Researcher: The target is GldH, a gliding motility lipoprotein from Bacteroidota, possibly just one domain of it. Its site spans strands and loops rich in arginine, lysine and aromatic residues.

Target sequence: MKHLSVFILILFTMISCTNHNGVYFEKSVPLEKHNWQRFHNIDFNVPVKKDKLLDFSMVFKYNEDFKDVWLPVNITFTTPGGEIRTRNYRFSLLNRKTRKKLGTTINHITTVVINIRKEMPFSANGDCVVSIEKRIPKMDTYGIVEVGLRVVESQPKAAPKEKAS

Starting minibinder: MELDLDDVEPLGMNWFSEIDLETGEEVVVVQVDAKDAEEARAEMEEALAEEGVDAEVDSVEYEDGSYEVRLKAA

In silico complex, binder last:
């Protein structure tokens, strides 16, 4: 009688070990009082491998207290190969043509997944540090709920449509 | 021939800037999802015209898994 319960537990554990649709790395930083303060850089340590191409996205969650339609950030990649690359991004929070908010709003919180870089190669194994710096020229920016990083393995070739059905 | 960064914001497209180490000037690059470079250029030119941005496409390169469209002042 108890062998069925053990079998179900083992099966449940195996299901929990599956990838979330190929997610390689995902972490989020909830901001205290929904406030992103100036000089508070948000850092992620992403373990990377030589010969593995990765796609990097920022997961940005905000509420109605954040009134801007732009998200200006500096993003610095520091690779295990010693390469340091900083870009001054300007991300739009609105659809260009419709002017409607990008992303999905649930319970007054809007989540936007913003591509940073695709198919990024690495010359060495180790940690890639991704640092996100707010470039909004205010000490306090309210209404920012969470800043996260989502990394997936790149899909440079078209996948077969066997799963489309 | 210097592009004013404030003129790019009306595009409503994701972009970044970086400093050209040879000139010291800020270069604007727009990230465009397209099937090829010709479509990326066409989409960028459409957006520039629709929003009235006084800029031209300088180059289109496939890098990091997307088309990067470099802008210059018109």
């Amino acid at each position: 009688m108890k062998h069925l319960s053990v079998f179900i537990l083992i099966l449940f554990t195996m299901i929990s070990c599956t990838n979330h649709n190929g997610v390689y790395f995902e972490k989020s930083v909830p901001l205290e009082k929904h406030n992103w303060q100036r000089f508070h850089n948000i850092d992620f340590n992403v373990p990377v491998k030589k010969d593995k191409l990765l796609d990097f996205s920022m997961v940005f969650k905000y509420n109605e207290d954040f009134k801007d339609v732009w998200l200006p950030v500096n993003i610095t990649f520091t690779t295990p190969g010693g390469e340091i690359r900083t870009r001054n991004y300007r991300f739009s929070l609105l659809n260009r043509k419709t002017r409607k908010k990008l992303g999905t709003t649930i319970n007054h919180i809007t989540t936007v997944v913003i591509n940073i870089r695709k198919e990024m190669p690495f010359s060495a194994n180790g940690d890639c540090v991704v640092s996100i710096e707010k470039r909004i020229p205010k000490m306090d920016t309210y209404g920012i709920v969470e800043v996260g990083l989502r990394v997936v393995e790149s899909q440079p070739k078209a996948a077969p449509k066997e799963k489309a059905s | 021939m210097e592009l004013d960064l404030d003129d790019v914001e009306p595009l409503g497209m994701n972009w970044f800037s970086e400093i050209d180490l040879e000139t010291g000037e800020e270069v604007v690059v727009v990230q465009v999802d397209a099937k090829d470079a010709e479509e990326a250029r066409a989409e960028m030119e459409e957006a520039l015209a629709e929003e009235g941005v006084d800029a031209e496409v300088d180059s289109v390169e496939y890098e990091d898994g997307s088309y990067e469209v470099r802008l210059k002042a018109a």

How do they meet?

Modeller: Every structure and outcome here is computed, with no binder made or measured. Binder Trp15 and Ser17 pair backbone to backbone with target Arg90 and Asn88, while the binder's acidic side chains engage target Arg85, Arg87, Arg96, Lys97 and Arg117.

Researcher: Round one changes the binder by p.Pro10Leu + p.Trp15Phe. Pro10, in helix 1, has no stable contact; Trp15, in strand 1, lies against target Trp70 and Arg90.

Modeller: The pair ranks worse, so the starting design remains our template, the best so far. No reliable pose emerges to show which mutation is responsible.

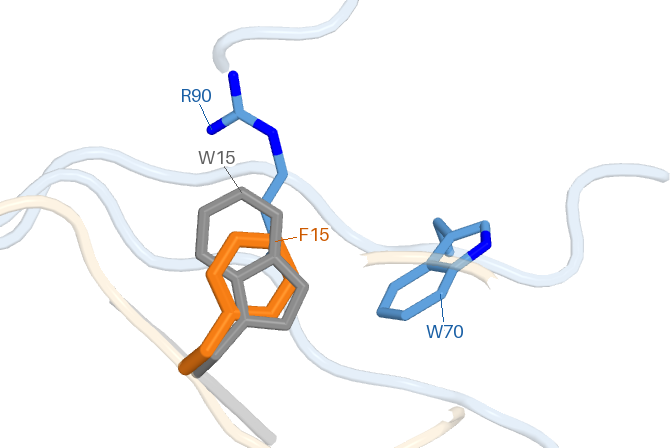
The p.Trp15Phe site, overlaid on the earlier pose near Trp70 and Arg90, with the old side chain gray, the new one orange and target residues blue. Throughout, dashed lines are the polar contacts of just the one model drawn; a bond that most other predictions lack is treated as absent in the text.

Researcher: What about p.Glu51His + p.Glu68His? Glu51 in helix 2 grazes target Arg96, and Glu68 in strand 4 forms a salt bridge with target Arg87.

Modeller: Predicted binding is stronger, and both enter the template. His51 has no lasting contact and His68 only brushes Arg87. Binder Glu63 now bridges to Arg87 and Glu18 to Arg85, though Asp64 loses contacts. Thinning out crowded acids may help the others find partners.

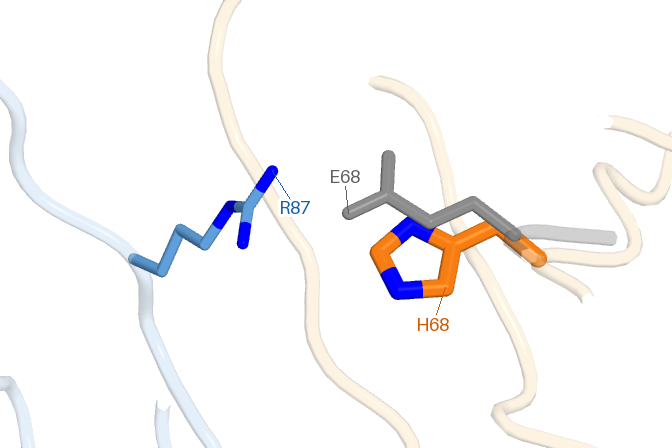
The p.Glu68His site beside target Arg87.

Researcher: And p.Leu11Gln? This helix 1 leucine hardly reaches target Arg96.

Modeller: It ranks far worse, with no dependable pose. So faint a contact doesn't explain that; perhaps the leucine supports the binder's own fold.

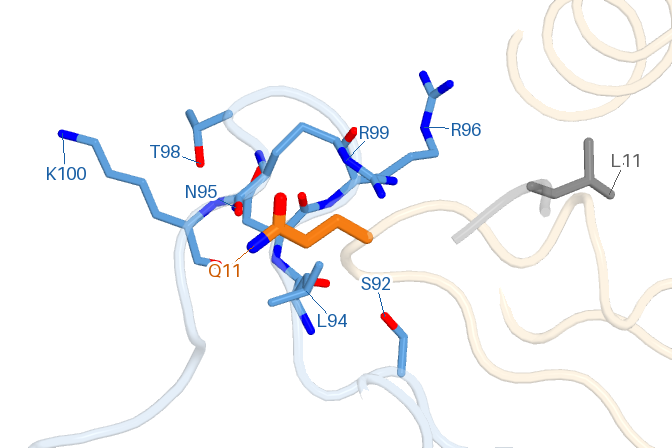
The p.Leu11Gln site, overlaid on the earlier pose near target Ser92, Leu94 and Arg96.

Researcher: Next is p.Glu18Gln in strand 1, where the glutamate pairs with target Arg85 and Arg87.

Modeller: It scores above the template and is kept. Gln18 holds no stable contact, but binder Tyr62 gains a hydrogen bond to target Glu119, and Asp64 recovers its links to target Arg85 and Lys118. Those gains may offset the lost bridges.

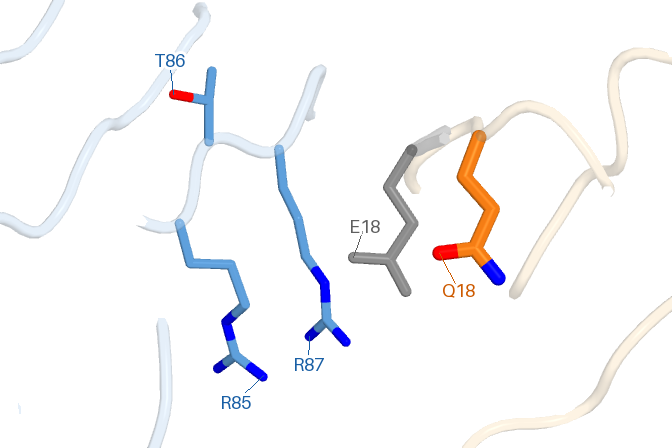
The p.Glu18Gln site near target Arg85 and Arg87.

Researcher: How does p.Glu50Trp fare? Glu50, in helix 2, has a salt bridge to target Arg96.

Modeller: The modelled interaction gets weaker. Tryptophan only skims the arginine, apparently a poor exchange for a charge pair.

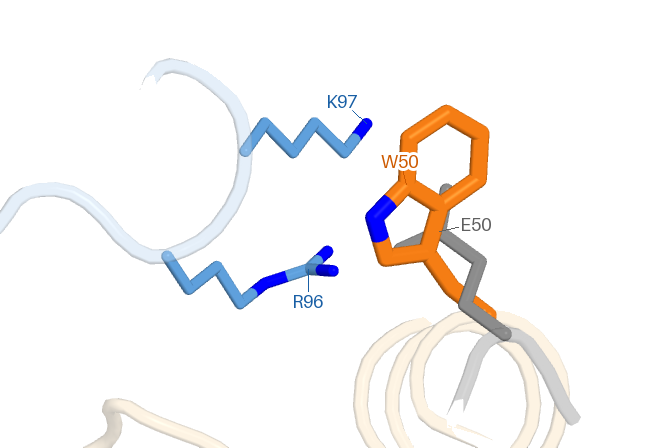
The p.Glu50Trp site beside target Arg96 and Lys97.

Researcher: In the loop before strand 1, take p.Gly12Tyr + p.Asn14Val. Gly12 grazes target Ser92, Leu94 and Arg96. Asn14 rests on target Phe91 and hydrogen bonds to Ser92's backbone.

Modeller: Predicted binding is much weaker. Tyr12 nestles against target Leu94, Arg96 and Arg99, and Val14 keeps Phe91 but loses the hydrogen bond. That loss could matter, as could glycine's freedom to turn.

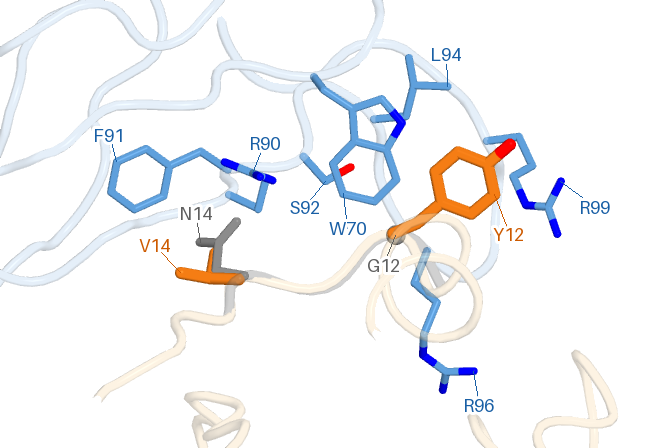
The p.Gly12Tyr + p.Asn14Val sites near target Phe91, Ser92, Leu94, Arg96 and Arg99.

Researcher: What of p.Pro10Thr + p.Glu43Gln? Pro10 has no regular partner, while Glu43 in helix 2 bridges to target Arg96.

Modeller: This scores far below the template. Neither replacement holds a contact, and binder Ala47 leaves Arg96, although Gln18 gains a hydrogen bond to target Arg87. Losing either the charge or proline's rigidity may be costly.

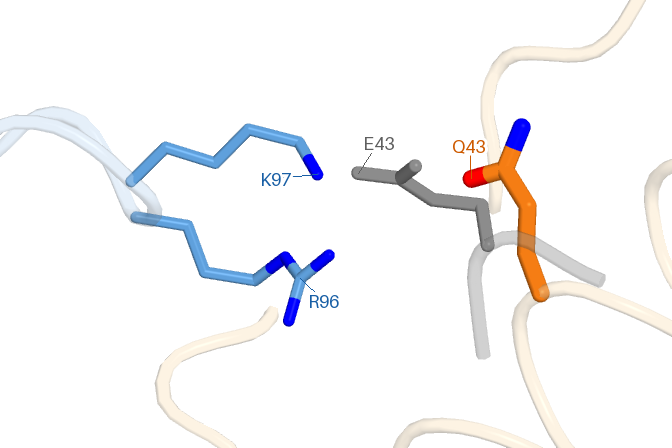
The p.Glu43Gln site near target Arg96 and Lys97.

Researcher: Consider p.Asp58Glu + p.Tyr62Phe in strand 3. Asp58 brushes target Ser165; Tyr62 hydrogen bonds to target Glu119 and leans on Ala159.

Modeller: They are predicted to diminish binding. Neither new residue keeps a stable contact. Phenylalanine lacks the hydroxyl that can bond to Glu119, a plausible cause.

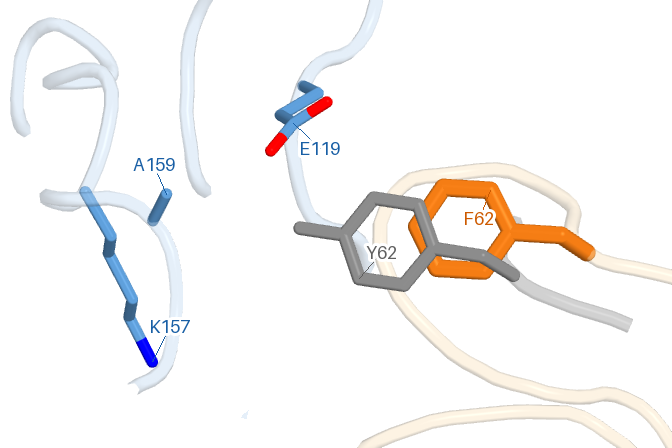
The p.Tyr62Phe site near target Glu119, Lys157 and Ala159.

Researcher: And p.Phe16Leu? This strand 1 ring sits against target Arg87 and Tyr89.

Modeller: It ranks worse. Leucine keeps Tyr89 but loses Arg87, suggesting that a broad aromatic face is better at covering both.

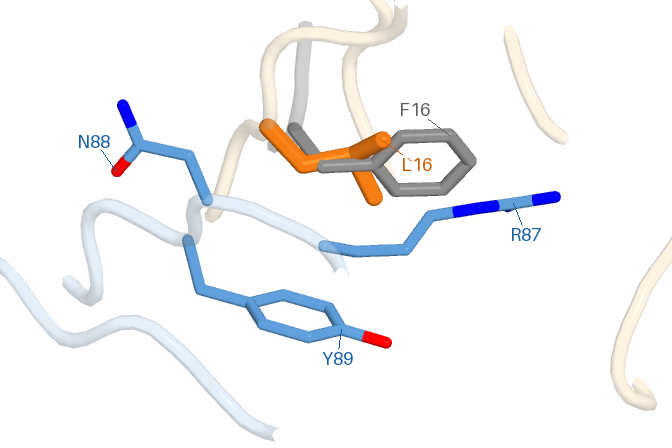
The p.Phe16Leu site beside target Arg87, Asn88 and Tyr89.

Researcher: Now p.Ser17Thr + p.Asp58Glu. Ser17 holds target Asn88 through backbone pairing and a further hydrogen bond, and Asp58 grazes target Ser165.

Modeller: Predicted binding is about the same, so the template stands. Thr17 retains only the backbone pairing, and Glu58 has no fixed partner. Glu58 seems tolerated, which casts more suspicion on Phe62 earlier.

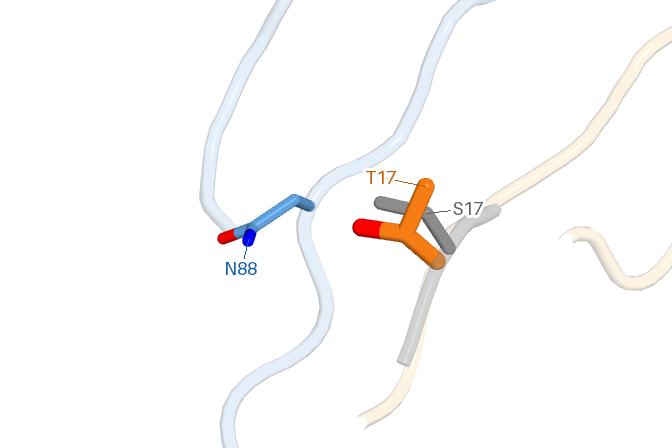
The p.Ser17Thr site beside target Asn88.

Researcher: What does p.Trp15Phe do alone? In this template, Trp15 lies along target Arg90 and pairs with its backbone.

Modeller: It is predicted to boost binding and is carried forward. Phe15 preserves both contacts and also reaches target Trp70, so the smaller ring may fit better. That points toward Leu10 as the trouble in round one, though the template has since changed.

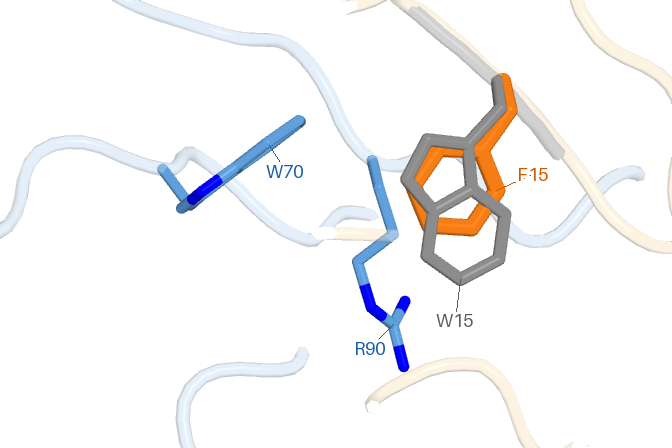
The p.Trp15Phe site beside target Trp70 and Arg90.

Researcher: Then p.Ser17Thr + p.Gln31Met? Ser17 pairs with target Asn88's backbone, and Gln31 in strand 2 hydrogen bonds to target Ile116's backbone.

Modeller: The modelled interaction gets stronger, and both join the template. Thr17 adds a hydrogen bond to Asn88, while Met31 settles against target Tyr89. Flexible, nonpolar methionine suits an aromatic surface and may contribute, but it isn't tried alone.

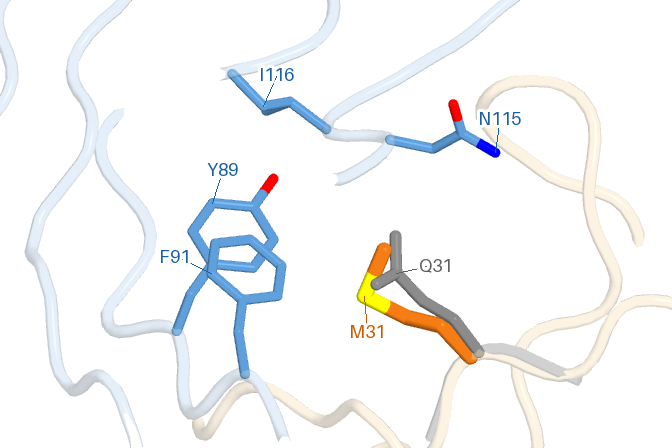
The p.Gln31Met site near target Tyr89, Phe91 and Ile116.

Researcher: How about p.Tyr67Ile in strand 4? The tyrosine hydrogen bonds to target Lys161's backbone.

Modeller: The variant scores below the template. Isoleucine makes no lasting contact, probably because it lacks both the reach and the hydroxyl.

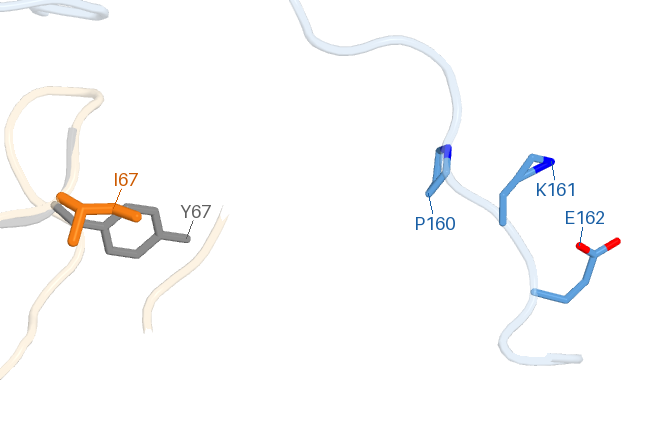
The p.Tyr67Ile site near target Pro160, Lys161 and Glu162.

Researcher: Take p.Ala47Asp + p.Tyr62Met. Ala47 in helix 2 touches target Arg96. Tyr62 hydrogen bonds to target Glu119 and Lys157 and rests on Pro160.

Modeller: Together they rank far worse. Asp47 bridges to Arg96, but binder Glu50 loses its own bridge there, and Met62 holds nothing steadily. The new acid may merely displace an existing one while tyrosine's bonds disappear.

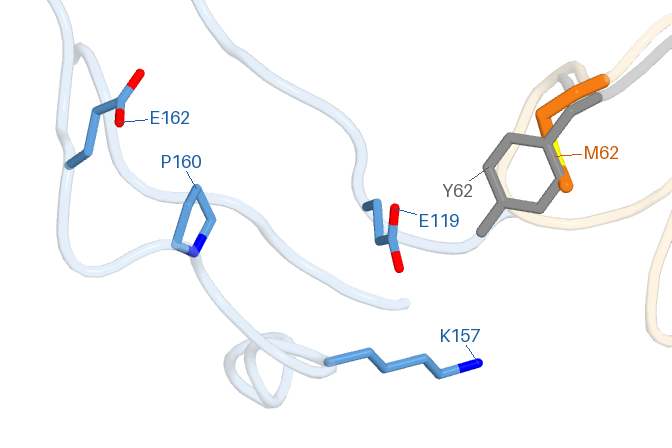
The p.Tyr62Met site near target Glu119, Lys157 and Pro160.

Researcher: And p.Asp33Glu, in a loop that just reaches target Lys118?

Modeller: It scores about level and isn't adopted. Glu33 grazes target Asn115 instead, so this position seems peripheral.

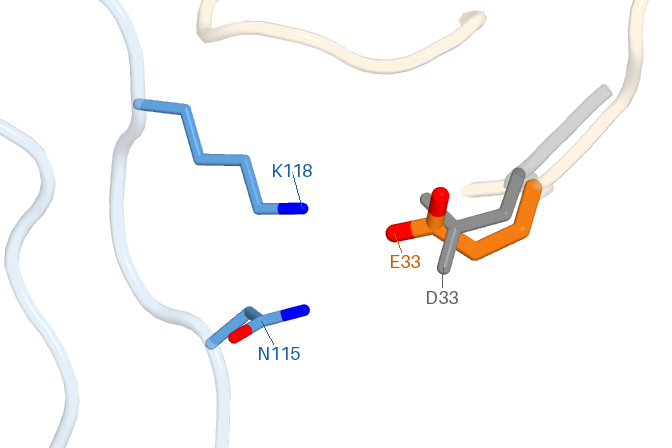
The p.Asp33Glu site near target Asn115 and Lys118.

Researcher: What happens with p.Thr17Tyr + p.Asp36Glu? Thr17 has its bonds to target Asn88, and the loop residue Asp36 lies against target Lys161.

Modeller: Predicted binding is far weaker. Tyr17 keeps the backbone pairing and presses on target Arg87 and Tyr89, while Glu36 loses contact. The pose moves, breaking binder Glu9's bridge to target Arg90 and Glu43's to Arg96. The bulky ring may force that movement.

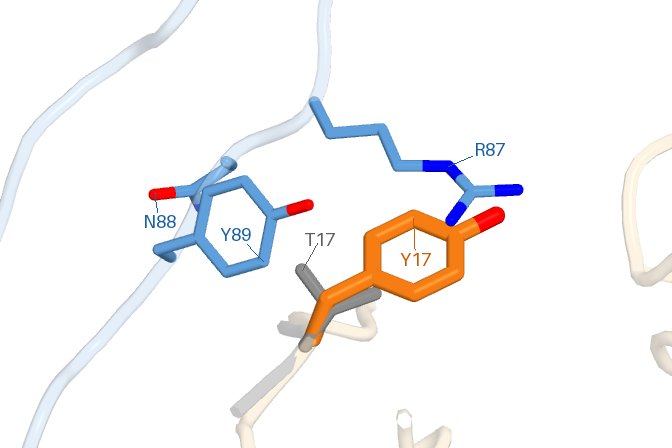
The p.Thr17Tyr site near target Arg87, Asn88 and Tyr89, with the old binder overlaid on the new pose.

Researcher: Next comes p.Leu5Arg + p.Gly65His. Leu5 in helix 1 skims target Arg90, and the loop residue Gly65 skims target Lys118 and Glu119.

Modeller: This variant scores far below the template. Arg5 only grazes target Asn88 and Arg90. His65 touches Lys118 and hydrogen bonds to Glu119, but binder Tyr62 loses its bond to that glutamate. Crowding there, or a positive charge near Arg90, could be responsible.

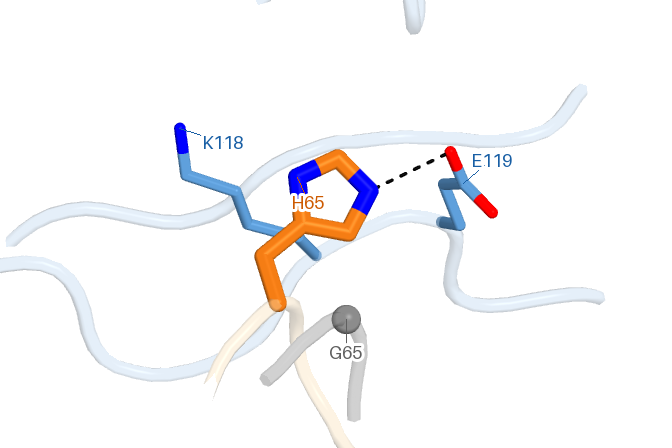
The p.Gly65His site beside target Lys118 and Glu119.

Researcher: What about p.Leu5Pro + p.Gln18Glu? Leu5 lightly touches target Arg90, as Gln18 does target Arg87.

Modeller: The pair ranks better and becomes the template. Pro5 remains marginal, but binder Asp6 gains a bridge to Arg90 and Glu9 leans on it. Glu18 again bridges to target Arg85 and Arg87, while Asp64 loses Arg85. Since removing this charge was favored earlier, either its value depends on context or proline supplies the gain.

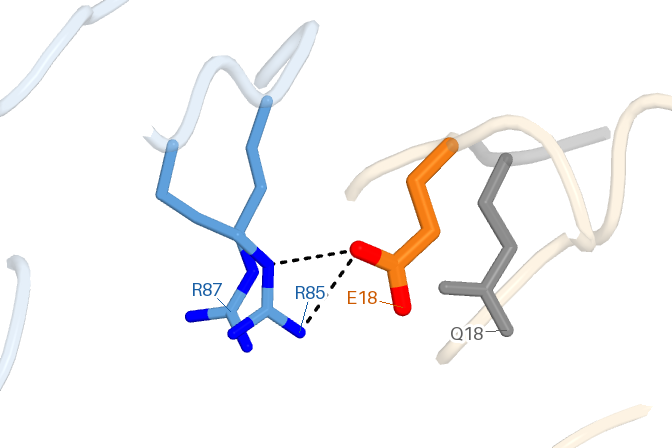
The p.Gln18Glu site beside target Arg85 and Arg87.

Researcher: And p.Met31Leu? Met31 now covers target Tyr89 and Phe91.

Modeller: The modelled interaction is essentially unchanged, so methionine stays. Leucine only brushes Tyr89, suggesting that this packing isn't decisive.

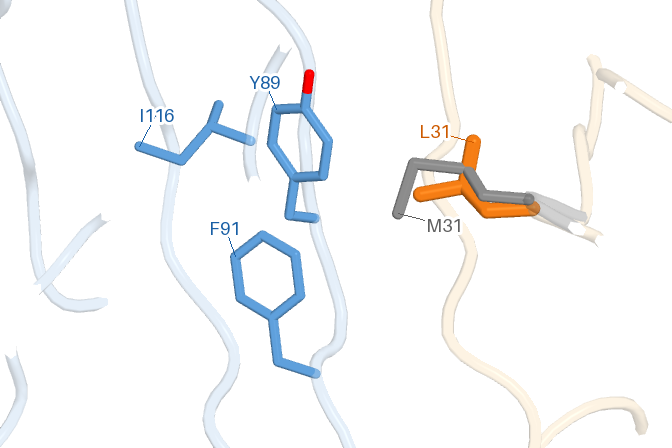
The p.Met31Leu site near target Tyr89, Phe91 and Ile116.

Researcher: Which design is best overall?

Modeller: The one carrying p.Leu5Pro + p.Trp15Phe + p.Ser17Thr + p.Gln31Met + p.Glu51His + p.Glu68His, with Glu18 restored. It ranks far better than the start, and its interface is confidently predicted.

Final sequence: MELDPDDVEPLGMNFFTEIDLETGEEVVVVMVDAKDAEEARAEMEEALAEHGVDAEVDSVEYEDGSYHVRLKAA

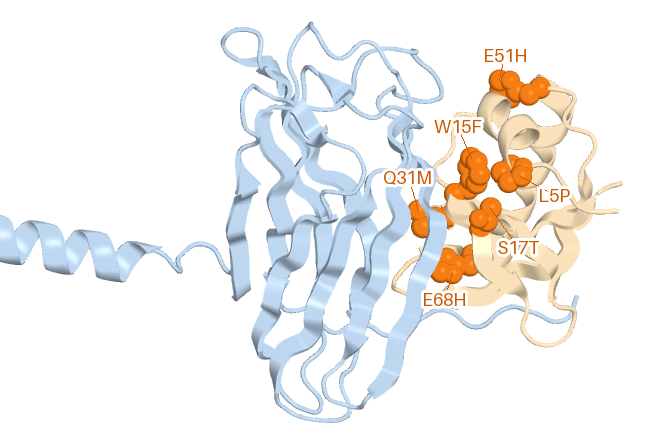
The final complex, with the target pale blue, the binder pale orange and side chains differing from the start as orange spheres.

Researcher: So what does this target want from a binder?

Modeller: The predictions favor a strand paired with target Asn88 and Arg90, with phenylalanines at binder positions 15 and 16 against target Trp70, Arg87, Tyr89 and Arg90, and a small hydroxyl side chain at 17. Binder Asn14 bonds to target Ser92, methionine or leucine serves at 31, and tyrosines are preferred at 62 and 67.

Well-placed binder acids meet the target's arginines: Asp6 and Glu9 at Arg90, Glu50 at Arg96, and Glu18, Glu63 and Asp64 around Arg85, Arg87 and Arg117. More acid isn't automatically better.

The predictions argue against making Leu11 polar or giving up Glu50's charge. On the less certain evidence of paired mutations, they also favor keeping Pro10 and Glu43 and avoiding bulk at binder positions 12, 17 and 65.